Designing a minibinder against RuvA

The binder covers a largely helical surface of RuvA, the Holliday junction branch migration subunit, here from Bacteroidota. This surface mixes hydrophobic side chains with acidic and basic ones. All structures and binding outcomes here are computed predictions, with no affinity measurements behind them.

Target sequence: MYEYFNGKLAYKAPTHVIIDVSGIGYYVHISLYTFSQIKDQENCKLFISLQVREDSHTLYGFATEGEKKLFENLISVSGIGPNTGRMILSSNTPDEIQSAIVNGQVALIQKIKGIGPKTAQRLILELQDKLKKQGVEALSMPVRSQSIPDEALSALVMLGFNKPAAEKVLSAILKTEGELTVEDMIKLALKRL

Starting binder, 85 residues: MSKEVKRMIKEYYEKGKIEDLPKFLRELLRWLINNADDEKVESLELKLLRLIRIIVKNRGVKNPEEVQKDLKEALYFIEEDEDNE

In silico complex, binder last:
């Protein structure tokens, strides 16, 4: 029914946006991944998947056509509803889940809440070949526009830690461990603070 | 393990103030880190760390009130994940 909404970004939150299209404000559910892709700018275009159930119509929005297609593939599998599909894309990037399916990583898929053993196996069975054709491990290594210690510092400051103390701890971690993921840097710093 | 996380989040929603969110998140993260021997707890720890990183990066440090509001709302992704088991 709807392919995309292109309008004013009237409200942005990690769980949903409101897109104003010619005076109509649409409440659109998004994943955390989609949230990470939406910039703070006046206009926003999201690809839409309308999900119809007996007593609800729910709009799901995605930053790209590829993310929308992946979502629709995921929810096509028995045992995966739209909200579960949204949760998958909030816990993992599209590349991460696509790689897990293509490589048959049942254990990784089972770690996603709401996915049991049968559903994880069905997901791989039904989607593995399809996703393989679309480009096996369409891996774009994350291109970081900001240094890993700077991201970790920003997170620690937002968590309420003293900036000089956090800088000192992060500097020490870099000397002993080298550069890690942002998440690992935050984790190690929390143990020391 | 997951019951404790749900309890902590519920208690924060019922009694917590937005200005206490950083303290609450520190307490939640420390609990998760200390109990990460459990595979489910380790998964939640990573999800919460990733959520914090993404929101702080998206909003930047210039908007601390918006970051805190977003972080509070995004606990939905942690709590909802618990309910989908």
């Amino acid at each position: 029914m709807y392919e995309y909404f292109n309008g004013k970004l009237a409200y942005k939150a990690p769980t949903h946006v409101i897109i104003d299209v010619s005076g109509i404000g649409y409440y659109v559910h998004i994943s955390l991944y989609t949230f990470s892709q939406i910039k703070d700018q006046e206009n926003c275009k999201l690809f839409i998947s309308l999900q119809v159930r007996e007593d609800s119509h729910t709009l799901y929005g995605f930053a790209t056509e590829g993310e929308k297609k992946l979502f629709e593939n995921l929810i096509s599998v028995s045992g995966i509803g739209p909200n579960t599909g949204r949760m998958i894309l909030s816990s993992n990037t599209p590349d991460e889940i696509q790689s897990a399916i293509v490589n048959g990583q049942v254990a990784l898929i089972q770690k996603i809440k709401g996915i049991g053993p049968k559903t994880a196996q069905r997901l791989i069975l039904e989607l593995q070949d399809k996703l393989k054709k679309q480009g096996v491990e369409a891996l774009s290594m994350p291109v970081r526009s900001q240094s890993i210690p700077d991201e970790a510092l920003s997170a620690l400051v937002m968590l309420g830690f003293n900036k000089p103390a956090a800088e000192k701890v992060l500097s020490a971690i870099l000397k002993t461990e080298g550069e890690l993921t942002v998440e690992d840097m935050i984790k190690l710093a929390l143990k020391r603070l | 393990m997951s019951k404790e996380v749900k309890r902590m989040i519920k208690e924060y929603y019922e009694k917590g103030k937005i200005e206490d969110l950083p303290k609450f998140l520190r307490e939640l993260l420390r609990w998760l880190i200390n109990n990460a021997d459990d595979e489910k707890v380790e998964s939640l720890e990573l999800k919460l760390l990733r959520l914090i990183r993404i929101i702080v990066k998206n909003r930047g440090v210039k908007n601390p009130e918006e970051v805190q509001k977003d972080l509070k709302e995004a606990l939905y992704f942690i709590e909802e994940d618990e309910d989908n088991e």

Each round makes substitutions in the binder and compares the result with the working design, the best so far.

Would L to F at position 71, where the helix 4 leucine grazes target M158, be expected to raise or lower binding? Lower it, most likely, and by a lot. F71 makes no lasting target contact, and the binder shifts, with its L46 leaving target E183 and its R50 losing a hydrogen bond to target S91. The ring may disturb the binder's own packing.

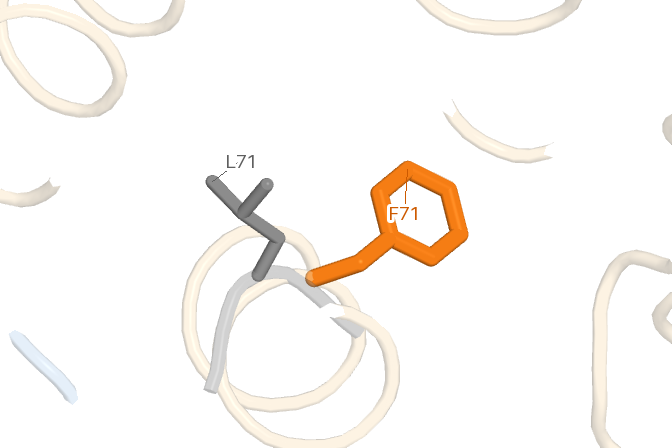
L to F at position 71, with the old binder overlaid on the new pose and no target residue near enough to draw; close-ups show old side chains gray, new ones orange and target residues blue. The close-ups each come from a single predicted structure, whose polar contacts are dashed; only those that persist from model to model count as bonds in the text.

How does E to R at position 45 affect the binder, given that this helix 3 glutamate forms a salt bridge with target K187? It probably matches the working design. R45 still lies against K187 despite their like charges, suggesting that the salt bridge is dispensable.

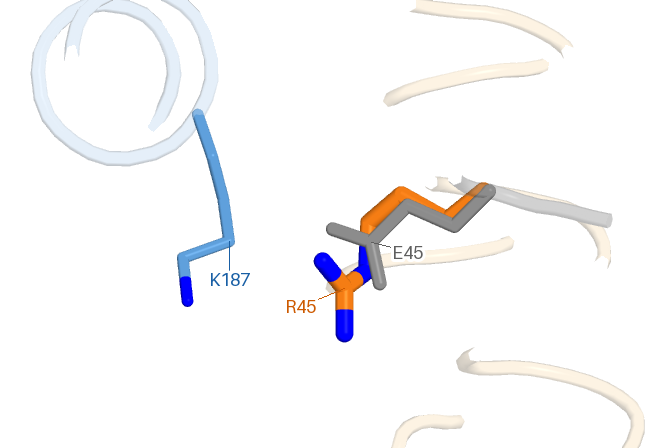
E to R at position 45, beside target K187.

Is E to Q at position 45, together with V to L at position 56, bad news for predicted binding? E45 pairs with target K187, while V56 nestles against target S154, A155 and M158. Yes, the prediction is very bad news. The binder can no longer be placed reliably. Since position 45 tolerates arginine, crowding by leucine is the likelier cause, though it is not tested alone.

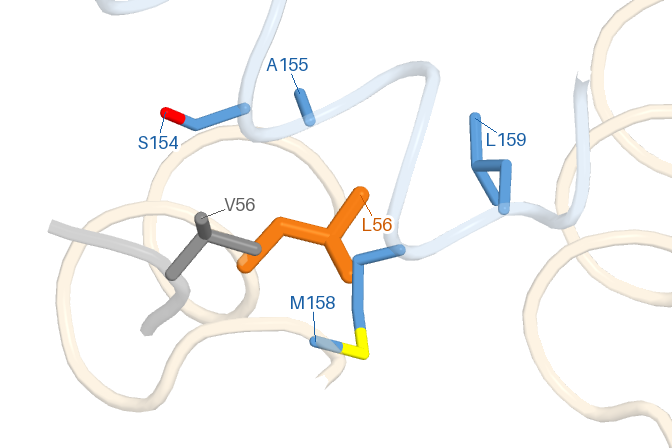
V to L at position 56, overlaid on the earlier pose near target S154, A155, M158 and L159.

What do R to A at position 26 and E to Q at position 80 do to recognition? R26 hydrogen bonds to the backbone of target L159 and leans on L159 and F161; E80 touches target M87. Predicted recognition suffers. A26 keeps only F161, and binder L29 loses L159, while Q80 keeps M87 and adds a backbone hydrogen bond to target K113. The weaker hold on L159 may be responsible, but the substitutions cannot be separated.

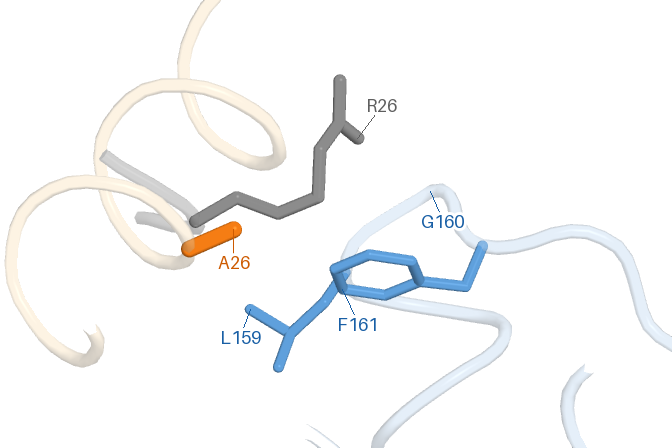
R to A at position 26, with target L159, G160 and F161.

If L to R at position 25 replaced the helix 2 leucine resting on target L159, would modelled binding suffer? Yes, it is predicted to suffer badly. No dependable pose emerges, plausibly because a long, charged side chain fits poorly in a snug hydrophobic contact.

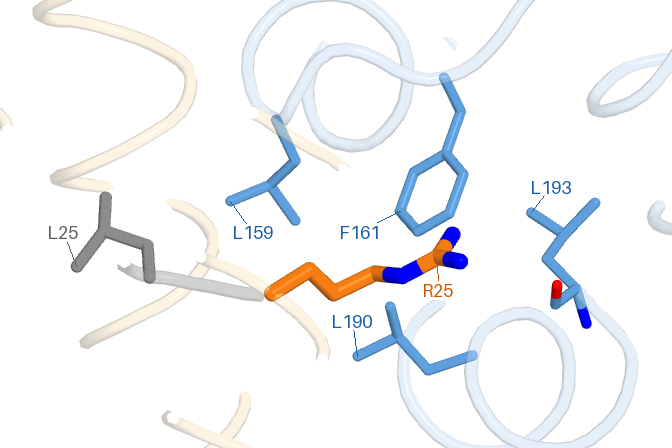
L to R at position 25, overlaid on the earlier pose near target L159, F161, L190 and L193.

Would K to R at position 40, where the lysine sits near the like charge of target K113, be expected to raise or lower binding? Neither; it would likely leave predicted binding unchanged. R40 has no stable target contact and binder E39 lets go of target K111, so this edge seems to contribute little.

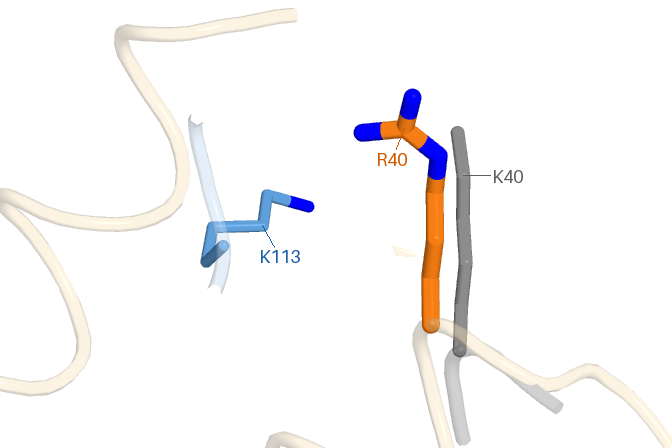
K to R at position 40, near target K113.

How does the binder fare with N to E at position 84, a loop residue that brushes target K113 and G114? It probably performs about as well as the working design. E84 settles against both, but contacts from a presumably mobile tail may be worth little.

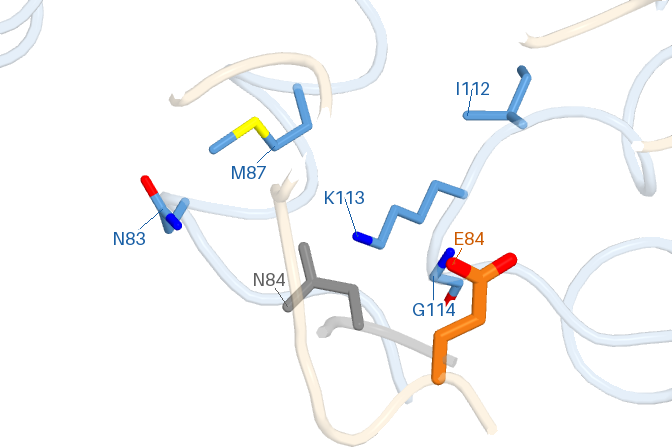
N to E at position 84, with target N83, M87, I112, K113 and G114.

Is V to M at position 61, a loop residue touching target S154, bad news? No, it is predicted to be neither good nor bad. M61 reaches target V157 and M158 instead, apparently trading one modest contact for similar ones.

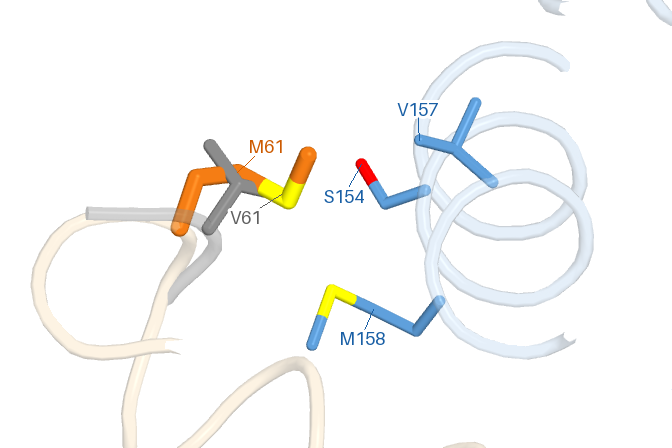
V to M at position 61, with target S154, V157 and M158.

What happens to recognition with R to S at position 30, where the arginine hydrogen bonds to the backbone of target L190? In the model, it looks essentially the same. The short serine loses the contact, which suggests that this bond adds little, perhaps because water can replace it.

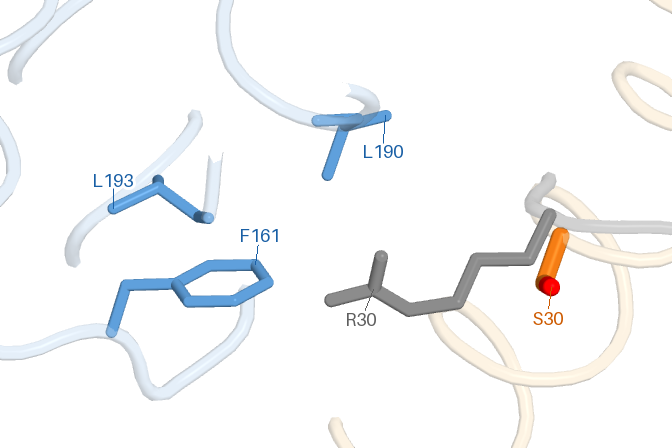
R to S at position 30, near target F161, L190 and L193.

Would computed binding suffer from D to P at position 81, a loop residue lying against target K113? No, it is expected to hold steady. P81 drops the contact while binder Y76 gains a backbone hydrogen bond to K113, so the tail seems able to rearrange at little cost.

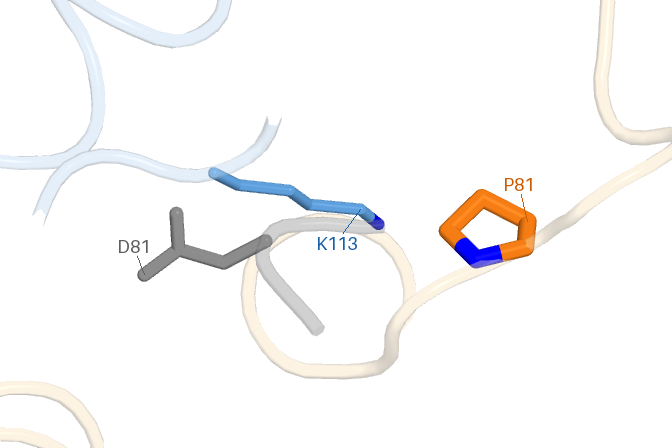
D to P at position 81, with the old binder overlaid on the new pose beside target K113.

Would R to E at position 59, with V to I at position 61, be predicted to raise or lower binding? R59 forms a salt bridge with target D40 and hydrogen bonds to the backbone of target K12, close to that lysine's positive charge; V61 touches target S154. Raise it, most likely, and this becomes the working design. E59 now meets target S36, while I61 stays on S154. The pose shifts: binder R53 takes over from R50 in pairing with target E96, and binder I54 and K57 reach target N92 and T93. Better seating of helix 3 may explain the gain, though neither substitution can be credited alone.

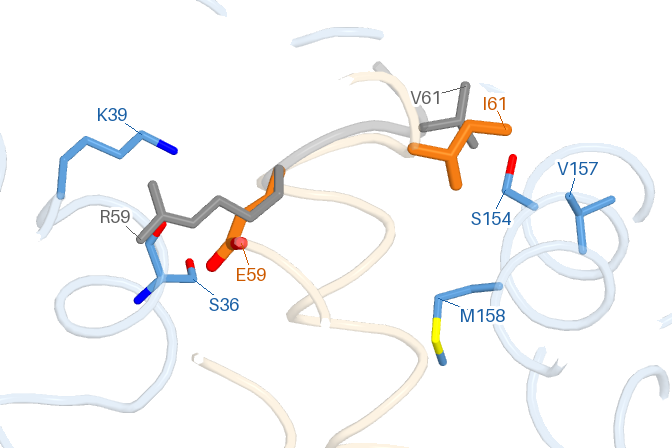
R to E at position 59 and V to I at position 61, with the old binder overlaid on the new pose near target S36, K39, S154, V157 and M158.

How does E to Q at position 66 compare, given that this helix 4 glutamate now forms a salt bridge with target K39? It probably underperforms the working design. Neutral Q66 loses the contact, and the binder shifts, giving up the new contacts of R53, I54 and K57 while R50 returns to target E96. The charge pair may help hold the newer pose.

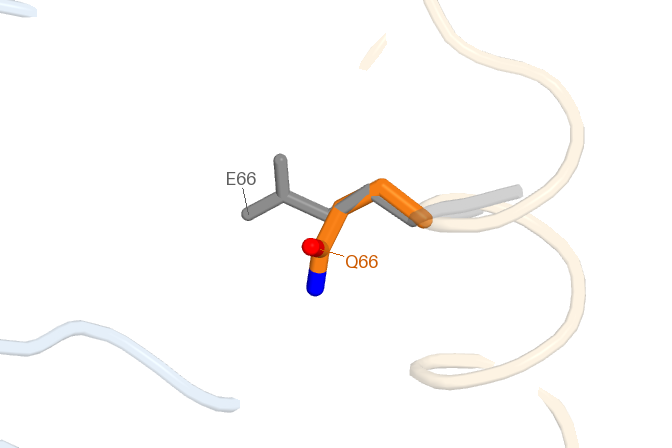
E to Q at position 66, with the old binder overlaid on the new pose and no target residue close enough to draw.

Is L to K at position 49, plus R to E at position 53, bad news? L49 rests on target E183 and I186, and R53 touches target V182 and pairs with target E96, E151 and E183. Yes, predicted binding is far worse, and no trustworthy pose is found. Putting a charge in a hydrophobic contact or an acid among acids could each explain this.

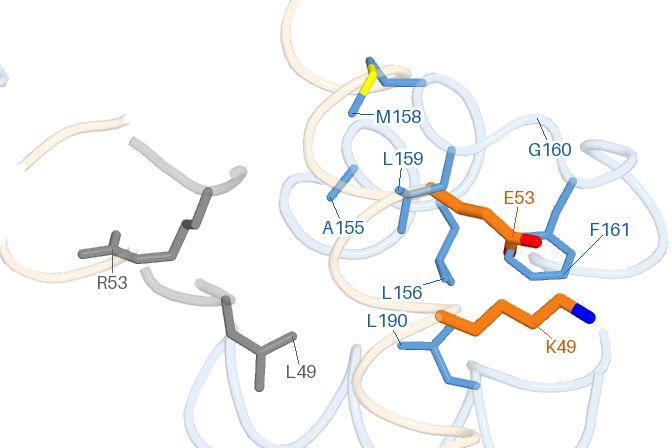
L to K at position 49 and R to E at position 53, overlaid on the earlier pose near target A155, L156, M158, L159, G160, F161 and L190.

How does L to W at position 25, the leucine against target L159, affect recognition? Modelled recognition suffers greatly, and the binder's placement becomes uncertain. With arginine also disfavored, the site seems to need a side chain of about leucine's size; being hydrophobic is not enough.

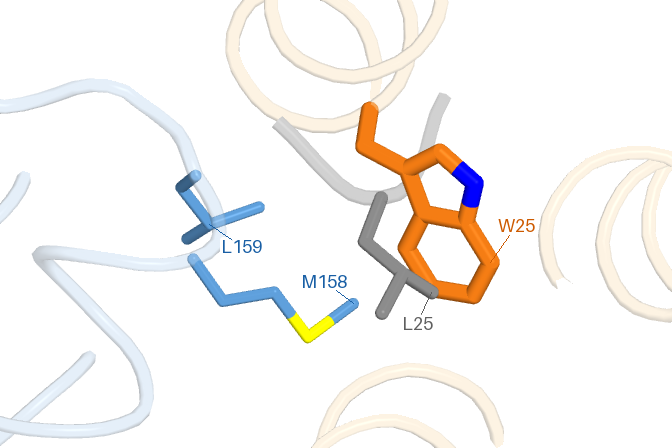
L to W at position 25, near target M158 and L159.

Would modelled binding suffer from E to N at position 73, where the helix 4 glutamate only skims target K12, P14 and F35? No, it is predicted to improve, and the substitution joins the working design. N73 hydrogen bonds to the backbone of K12 and lies against F35, while binder I55 gains target L32 and binder I61 gains target K39. A short, neutral amide probably suits this spot because it can donate a hydrogen bond and carries no charge toward the aromatic ring.

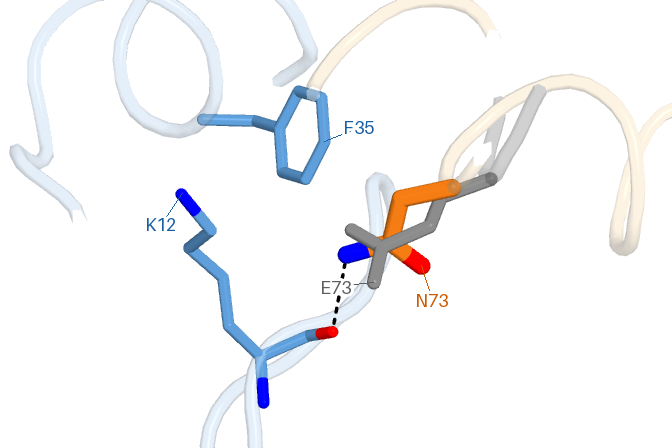
E to N at position 73, with target K12 and F35.

Would E to D at position 39, which now has no lasting target contact, be expected to raise or lower binding? Lower it sharply, most likely. D39 makes no stable contact either, and binder I61 loses target K39. The contacts do not explain so large a drop, though aspartate is less favorable in helices.

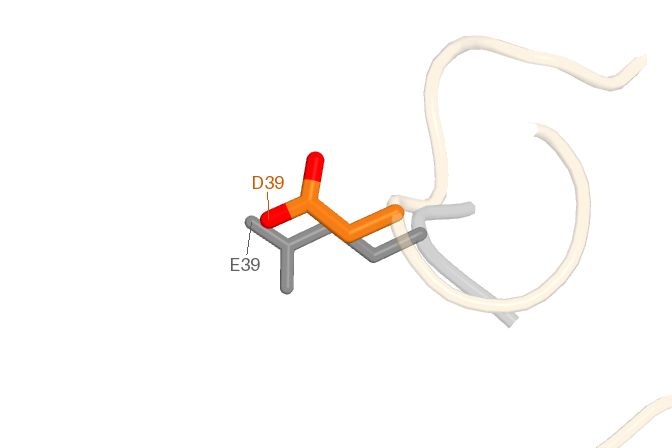
E to D at position 39, with no target residue close enough to draw.

How does the binder do with I to V at position 52, a helix 3 residue in light contact with target A155 and L159? It probably falls far short of the working design. V52 only grazes A155; binder R50 and R53 lose target S91, and binder I55 loses target L32. The methyl group that valine lacks may help seat the whole helix.

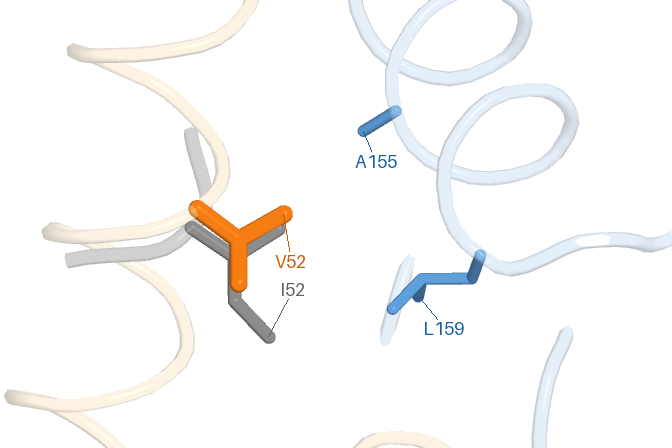
I to V at position 52, with target A155 and L159.

Is E to F at position 82, a tail residue just brushing target T15 and R86, bad news? No, the prediction is neither good nor bad. F82 lies on T15 and makes a backbone hydrogen bond to R86, but extra tail contacts again seem to add little.

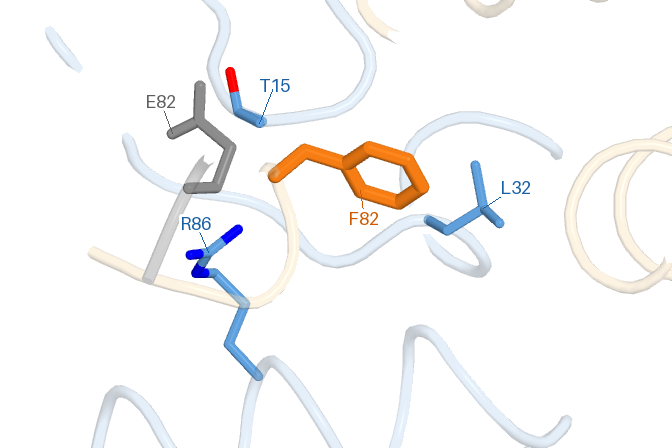
E to F at position 82, with target T15, L32 and R86.

The best design overall carries R to E at position 59, V to I at position 61 and E to N at position 73. It is predicted to bind far better than the starting binder, and its interface is modelled with confidence.

Final binder: MSKEVKRMIKEYYEKGKIEDLPKFLRELLRWLINNADDEKVESLELKLLRLIRIIVKNEGIKNPEEVQKDLKNALYFIEEDEDNE

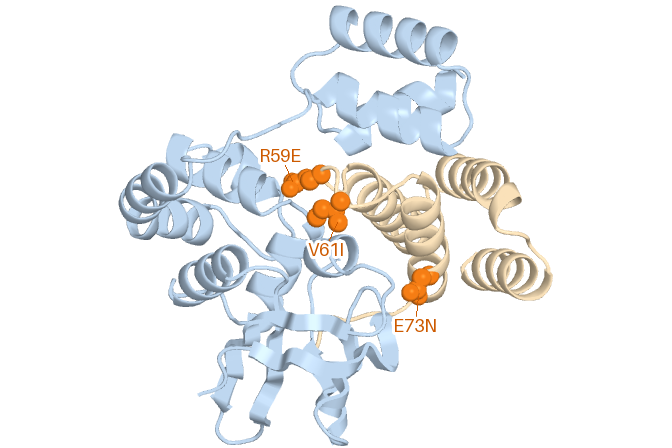
The final complex, with the target pale blue, the binder pale orange and the side chains that differ from the start as orange spheres.

What does this target want from a binder? The predictions favor closely fitted aliphatic side chains around target A155, M158 and L159: leucine at binder positions 25 and 71, isoleucine at 52 and probably valine at 56. Binder L29, I33 and L49 extend this hydrophobic surface toward target I186 and L190, and R26 reaches the L159 backbone, though none is tested alone.

The acidic patch of target E96, E151 and E183 appears to want positive partners, supplied by binder R50, R53 and K57. Elsewhere, the predictions favor binder E59 and I61 as a pair, an acid at position 66, and asparagine at 73 beside target K12 and F35.

They argue against bulkier residues at binder positions 25 and 71, shorter ones at 39 and 52, and the combination of K49 with E53. The single substitutions tried at positions 30, 40 and 45 and in the tail make little predicted difference, even when they add contacts.